Shaping a minibinder to the loops of an NlpC/P60 domain

This site poses a problem of mixed chemistry. It is built mostly from loops, where aromatic rings lie among charged side chains and exposed backbone, so a binder has to cover nonpolar surface without leaving polar groups short of partners. The target is an NlpC/P60 domain-containing protein from Verrucomicrobiales, and the binder is a helical miniprotein of 64 residues.

Target sequence: MALASSCARHGVSPRVSSSRATLVHGRASAPWDAPPAVRRAISAANRIQGKPYKWGGGHARLNDWGYDCSGATSYVLRNAGLIQGQMPSRGFLRYGRRGHGDWITVCAQNGHVFLLIAGLRFDTQGKYRQDGPRWRAYPRSTRGYVLRHPPGL

Starting binder: QEYKKFLEQKEDFKKILGDKKFDEFMKAYKKAGGPRKYPFTVREFQDFMKKYFKSNPEYRDFPF

Modelled complex:
Amino acid sequence: MALASSCARHGVSPRVSSSRATLVHGRASAPWDAPPAVRRAISAANRIQGKPYKWGGGHARLNDWGYDCSGATSYVLRNAGLIQGQMPSRGFLRYGRRGHGDWITVCAQNGHVFLLIAGLRFDTQGKYRQDGPRWRAYPRSTRGYVLRHPPGL
Amino acid sequence: QEYKKFLEQKEDFKKILGDKKFDEFMKAYKKAGGPRKYPFTVREFQDFMKKYFKSNPEYRDFPF
């Protein structure tokens, strides 16, 4: 009984992919089934999308004219209610639970950190340099990164 | 607008580094030809910060 009920649901198994945000013109839209914290994270990321890279940005003040990698990551997670305050990249090495989250993964190493949110990458690192916080349509390799996720996400 | 951003970034950077490390940085910045003329661009300041941090391993834990 292929979970046969499941047979009728075979076409539904791939719906795990329905957990993906969509990206249009630099703004991400949460999928309909996103938990509230994930919706808040996406909304926060959209608010700083396209701001310049600023060394120290987001650390002395939350609302800033520019952000560095950990400042942008902290902005998003703090506005989602998933951290208190700001943290440097090294602070995320032990954040939450180990591994990929179902919705949010924090990819951290000394000197850089970025987010995977609902299948999209939010990252200050561009192809050649730090550009500032932007949605990037596909995550980069996580080789060399410690992966962490908020509990339950 | 650039000068205001420069002053804010400098002040924020001092808060992040603390007085001693900030003074050391500013001495290096001035020695390298620091602000030549007002108004000064944030871009030039950040380019020096990037170079300075890359050459000083003690700052590898700084947020970048």

All structures here are computed, and each change in binding reflects how a prediction model rates that variant's interface, with nothing measured. Each candidate is built on the baseline, the best design so far, and compared with it. Target residues are labelled as such, and all others are the binder's.

At the start, helix 1 runs along target K54, H59, R61 and W65. Helix 3 meets target W55 and W65, and the C-terminal tail reaches target W55, H59 and R90.

The first candidate is P63I+F64G, in the tail, where P63 rests against target H59 and F64 against target W55. Predicted affinity is essentially unchanged, and the starting design remains the baseline. I63 touches target G56 and H59, while G64 hydrogen-bonds to target S89 through its backbone. These contacts may offset the loss of the ring.

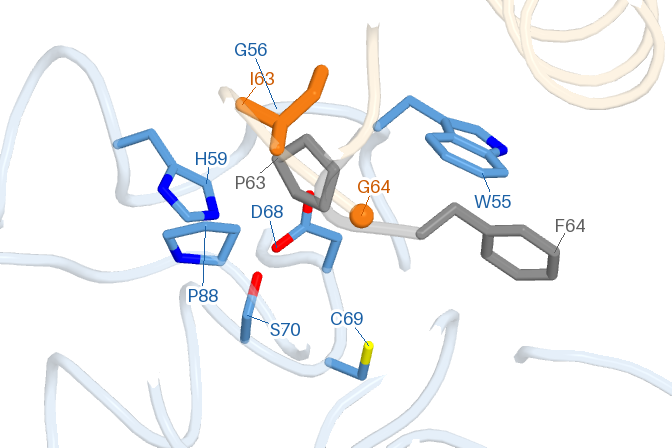
P63I+F64G near target W55, G56 and H59, with old side chains in gray, new ones in orange and target residues in blue. The close-ups each come from a single predicted structure, whose polar contacts are dashed; the text goes by what most predictions agree on, which may be fewer bonds.

F53M+P63N replaces a helix 3 ring that lies on target W55, along with the proline beside target H59. The modelled interface holds about level, so neither mutation is kept. The binder shifts its pose, with M53 still on target W55 and N63 making a backbone hydrogen bond to target R90. Neither original side chain appears indispensable.

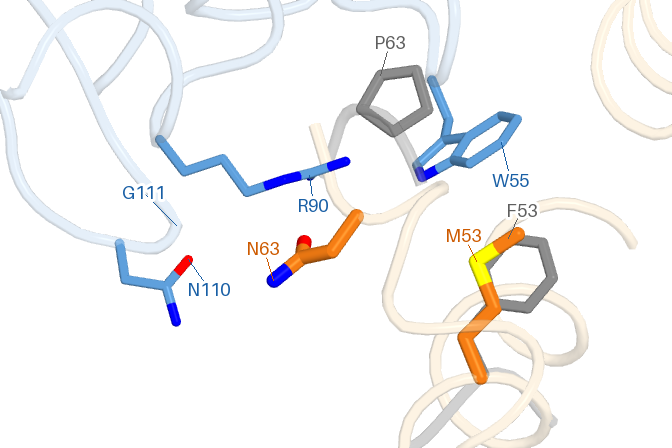
F53M+P63N with target W55, R90, N110 and G111, the old binder laid onto the new pose.

K5R+F6Y alters helix 1, where K5 leans on target W65 and F6 has no lasting contact with the target. Predicted affinity increases, and this becomes the baseline. R5 stays on the tryptophan, Y6 remains out of contact, and D61 gains a salt bridge to target R90. Arginine's flat guanidinium group may suit an indole ring, though the two mutations cannot be separated.

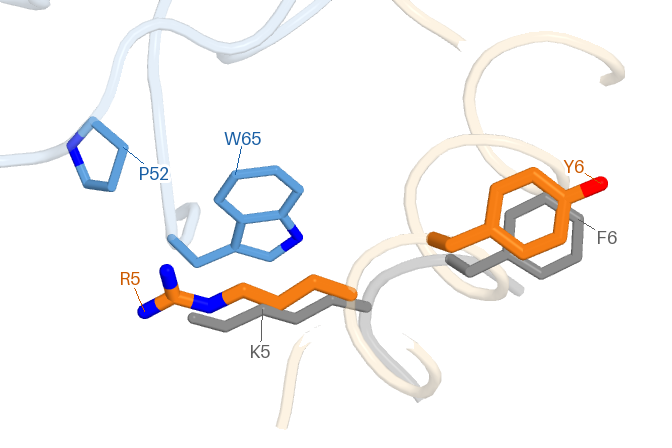
K5R+F6Y with target P52 and W65.

Next is R5F+P63Y. R5 lies on target W65, while P63 now touches target H59 and P88 and makes a backbone hydrogen bond to the histidine. The pair is predicted to weaken binding and is dropped. F5 still meets target W65, but Y63 turns to target W55, K50 leaves that ring, and D61 no longer rests on target R90. Either the lost charge or the rearranged tail could be responsible.

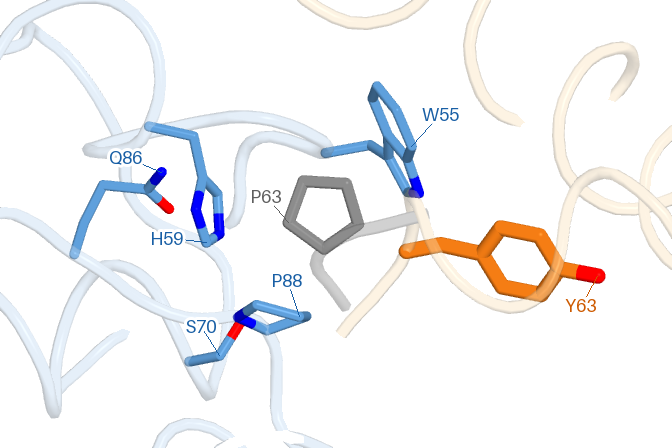
P63Y with target W55, H59 and P88.

E8Q+P63I changes a glutamate that only grazes target W65, together with the same proline by target H59 and P88. The modelled interface improves, and both mutations are carried forward. Q8 hydrogen-bonds to target W65 and lies against target R61, while I63 settles on target W55, although the salt bridge from D61 to target R90 is lost. P63I brought no gain alongside F64G, which hints at a role for Q8 without isolating it.

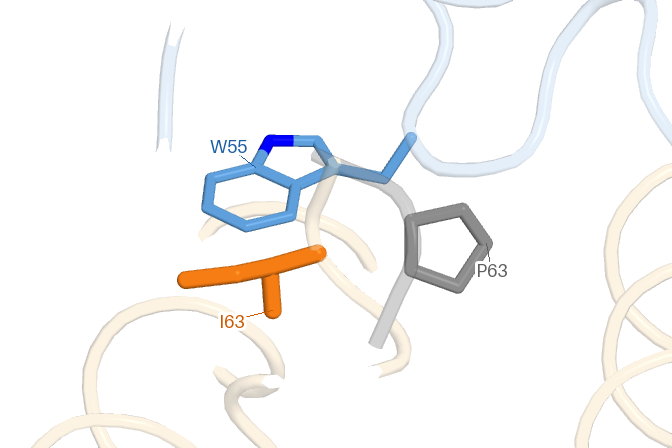
P63I with target W55, the old binder laid onto the new pose.

Q8D+K50D puts acids in place of the glutamine at target R61 and W65 and the helix 3 lysine on target W55. Predicted affinity decreases sharply, and the baseline stands. D8 forms salt bridges with target K54 and R61 but sits near the like charge of target D64. D50 falls out of contact, and Q9 and V42 leave target W65. The new salt bridges apparently cannot pay for the repulsion and lost packing.

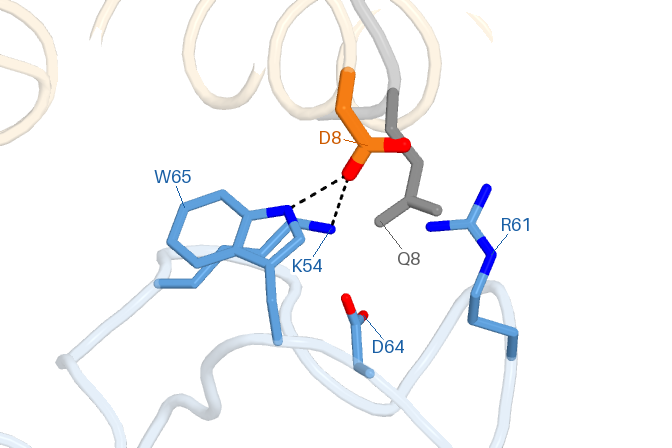
Q8D with target K54, R61, D64 and W65.

F64M acts on the last residue, whose ring now lies among target P88, S89, R90 and G111 while its backbone bonds to target S70. This candidate is expected to be a stronger binder and takes over as the baseline. M64 touches target W55 and makes backbone hydrogen bonds with target D68, S70 and S89, and D61 regains its salt bridge to target R90. A flexible nonpolar side chain probably lets the chain end seat better than a rigid ring does.

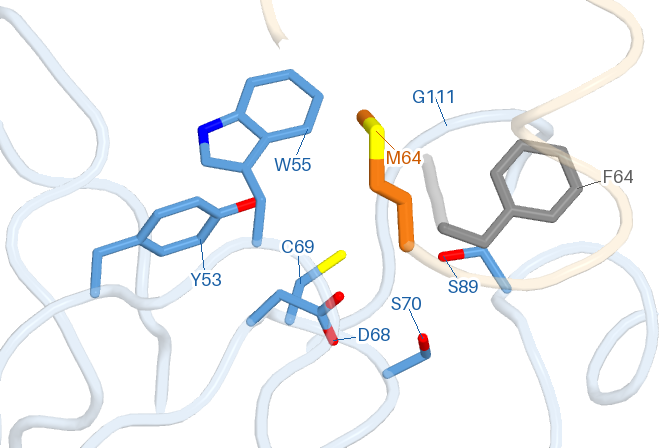
F64M with target W55, D68, S70 and S89.

Q46N+M64Q shortens the helix 3 glutamine that lies on target W55 and bonds to the backbone of target Y53 and W55, and also replaces the methionine just described. The modelled interface deteriorates badly, so the pair is discarded. N46 keeps the same kinds of contact. Q64 gains a hydrogen bond to target Y53 but lacks those to target D68 and S70. A less well anchored tail is a plausible cause, though the shorter residue 46 may contribute.

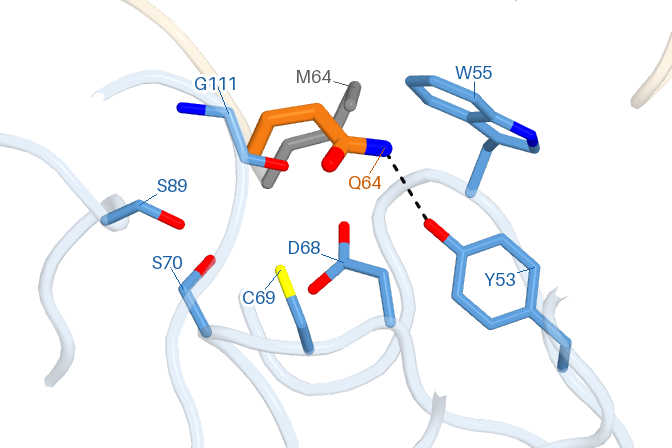
M64Q with target Y53, W55, D68, S70 and S89.

Q46T alone removes the amide that reaches the backbone of target Y53 and W55. Predicted affinity is lower, and Q46 stays. T46 makes no persistent contact, and I16 slips off target H59 and A60. The short, branched threonine seems unable to reach backbone groups that either amide can.

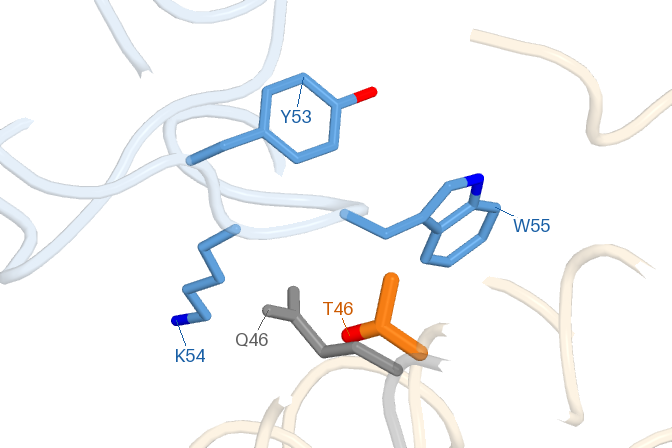
Q46T with target Y53, K54 and W55.

M49G+M64L replaces two methionines that touch target W55, one in helix 3 and one at the chain end. The combination is predicted to strengthen binding and becomes the baseline. G49 hardly reaches the tryptophan, but F13 now lies against target W55 and G56. L64 moves to target H59 and keeps backbone hydrogen bonds to target S70 and S89. Glycine usually destabilizes a helix, yet here it may make room for other side chains around the indole. The leucine could equally account for the gain.

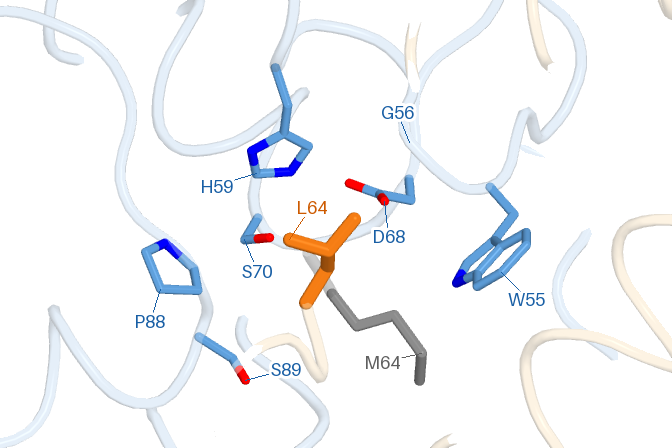
M64L with target W55, H59, S70 and S89.

Q46T+K50R changes neighbours on helix 3. Q46 touches target Y53 and W55 and bonds to the latter's backbone, while K50 bonds to target Y53 and lies along target W55. Predicted affinity is much lower, and both are rejected. T46 touches both rings but loses the hydrogen bond, and R50 keeps its bond to the tyrosine but leaves the tryptophan. F45 also comes off target W55, suggesting a looser enclosure of that ring.

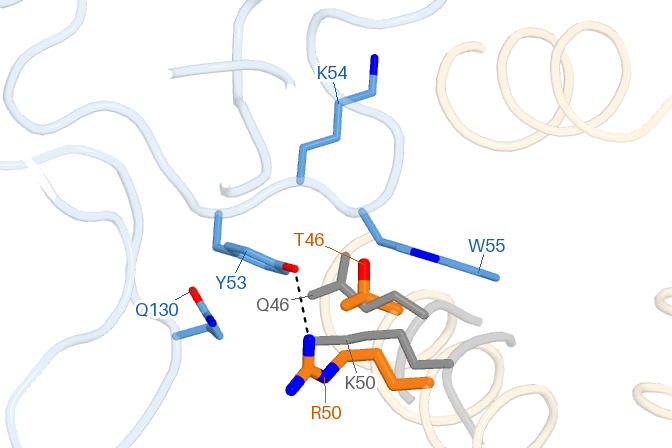
Q46T+K50R with target Y53, K54, W55 and Q130.

In F13L+P35D, the phenylalanine covers target W55 and G56, and the proline sits in a loop with no regular target contact. The result is expected to be a weaker binder and is set aside. L13 reaches only the tryptophan, D35 makes no contact, and V42 leaves target W65. The smaller side chain may cover too little, or the loop may suffer without its proline.

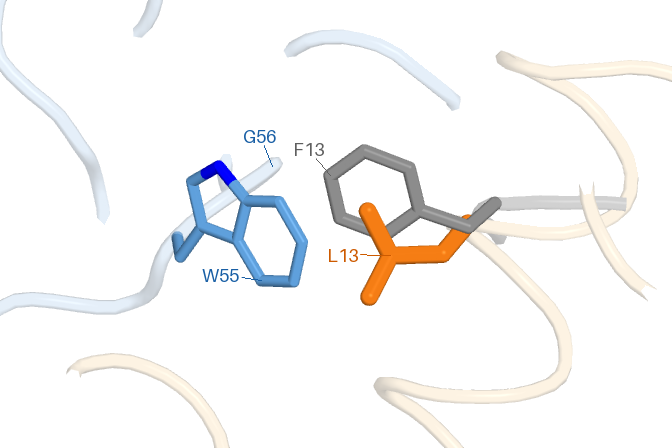
F13L with target W55 and G56.

V42A trims the helix 3 valine that rests on target W65. Predicted affinity decreases steeply, so the valine is retained. A42 no longer reaches the target, and Q46 loses contact with target Y53. This small nonpolar contact probably also helps position the helix.

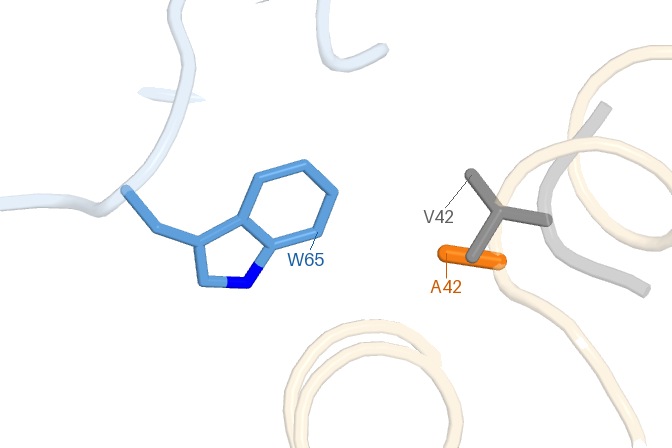
V42A with target W65.

F13V+I16P changes the ring over target W55 and G56 and the isoleucine against target H59, both in helix 1. The modelled interface deteriorates severely, and the baseline is kept. V13 touches only the tryptophan, P16 loses contact, and L64 also leaves target H59. Reduced coverage and proline's tendency to disrupt a helix are both likely contributors.

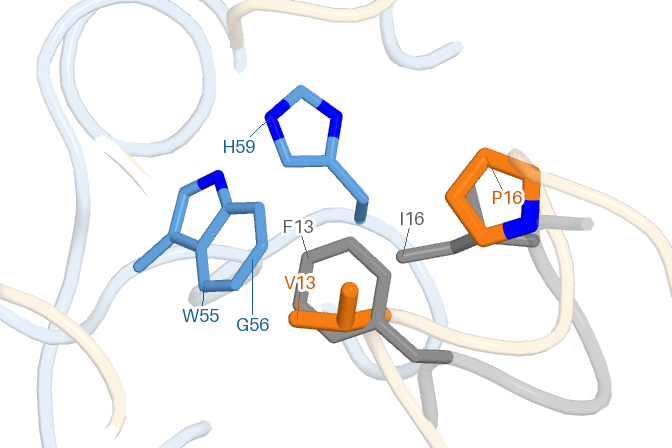
F13V+I16P with target W55, G56 and H59.

D12Y replaces the aspartate that forms salt bridges with target K54 and R61, touches target A60 and lies near target D64. It is predicted to weaken binding greatly and is not adopted. Y12 turns toward target W55 and G56, and Q8 loses its contacts with target K54 and R61. Added aromatic contact appears a poor substitute for pairing those positive charges.

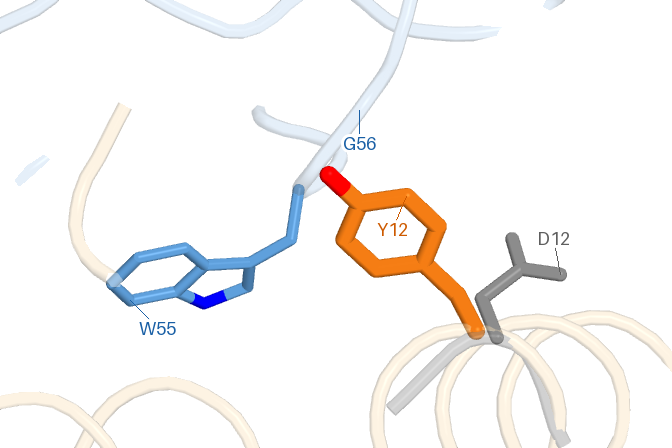
D12Y with target W55 and G56, the old binder laid onto the new pose.

K50R by itself exchanges the lysine that bonds to target Y53 and lies along target W55. Predicted affinity is lower, and K50 remains. R50 touches both rings without the hydrogen bond, while F25 and F45 come off target W55. The charge is the same, so the bulkier tip probably disturbs the packing. The larger drop with Q46T+K50R suggests that the threonine added its own cost.

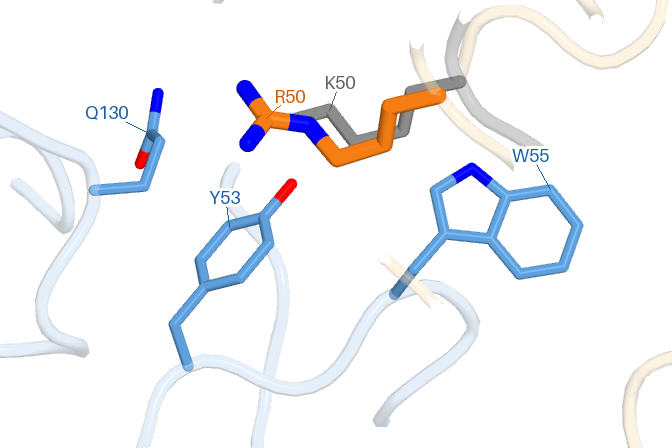
K50R with target Y53, W55 and Q130.

L64Q puts an amide in place of the leucine that rests on target H59 and makes backbone hydrogen bonds to target S70 and S89. This candidate is expected to be a far weaker binder and is dropped. Q64 touches target C69 but loses the leucine's contacts, and F25 and F45 again leave target W55. Both candidates with glutamine here fare poorly, which suggests that a polar side chain unseats the tail.

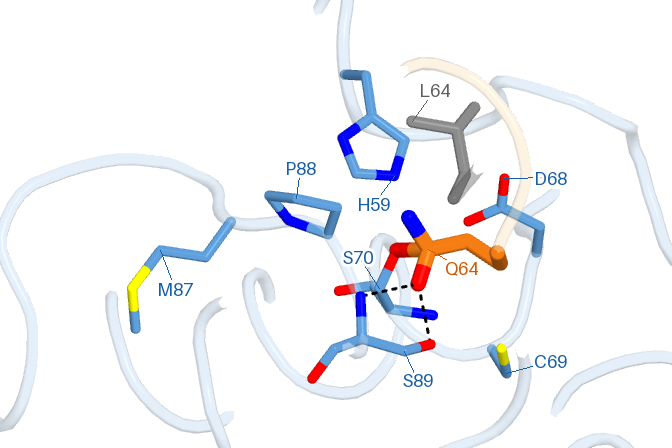
L64Q with target H59, C69, S70 and S89.

The best design is the baseline reached with M49G+M64L. Relative to the start it carries K5R+F6Y+E8Q+M49G+P63I+F64L, its predicted affinity is much higher, and its interface is modelled with confidence.

Final binder: QEYKRYLQQKEDFKKILGDKKFDEFMKAYKKAGGPRKYPFTVREFQDFGKKYFKSNPEYRDFIL

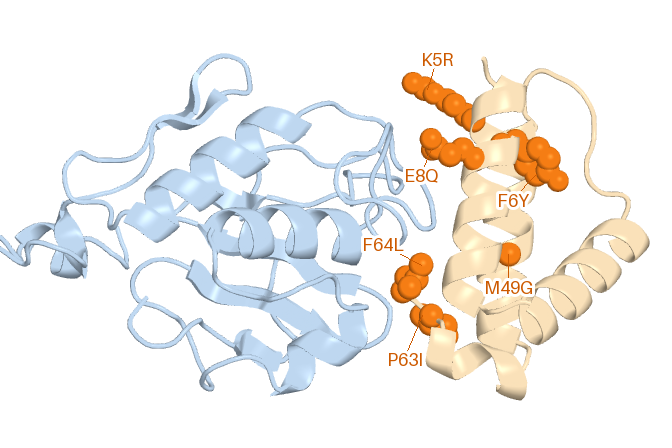
The final complex, with the target in pale blue, the binder in pale orange and side chains that differ from the start as orange spheres.

The predictions favor a binder that surrounds target W55, here with F13, F25, F45, Q46, K50 and F53. Position 46 does best with an amide that reaches the target backbone, and position 50 with lysine. Target W65 wants a nonpolar side chain larger than alanine at 42, and target K54 and R61 want an acid at 12. The tail is best ended with a flexible nonpolar residue, leucine or methionine, with its backbone bonded to target S70 and S89. R5, Q8, F13, I16, G49 and I63 belong to the favored design, but were tested only in combinations.

The predictions argue against shrinking V42, exchanging D12 for a ring, and placing threonine at 46, arginine at 50 or glutamine at 64. Paired mutations also caution against acids at 8 and 50, smaller side chains at 13 and proline at 16.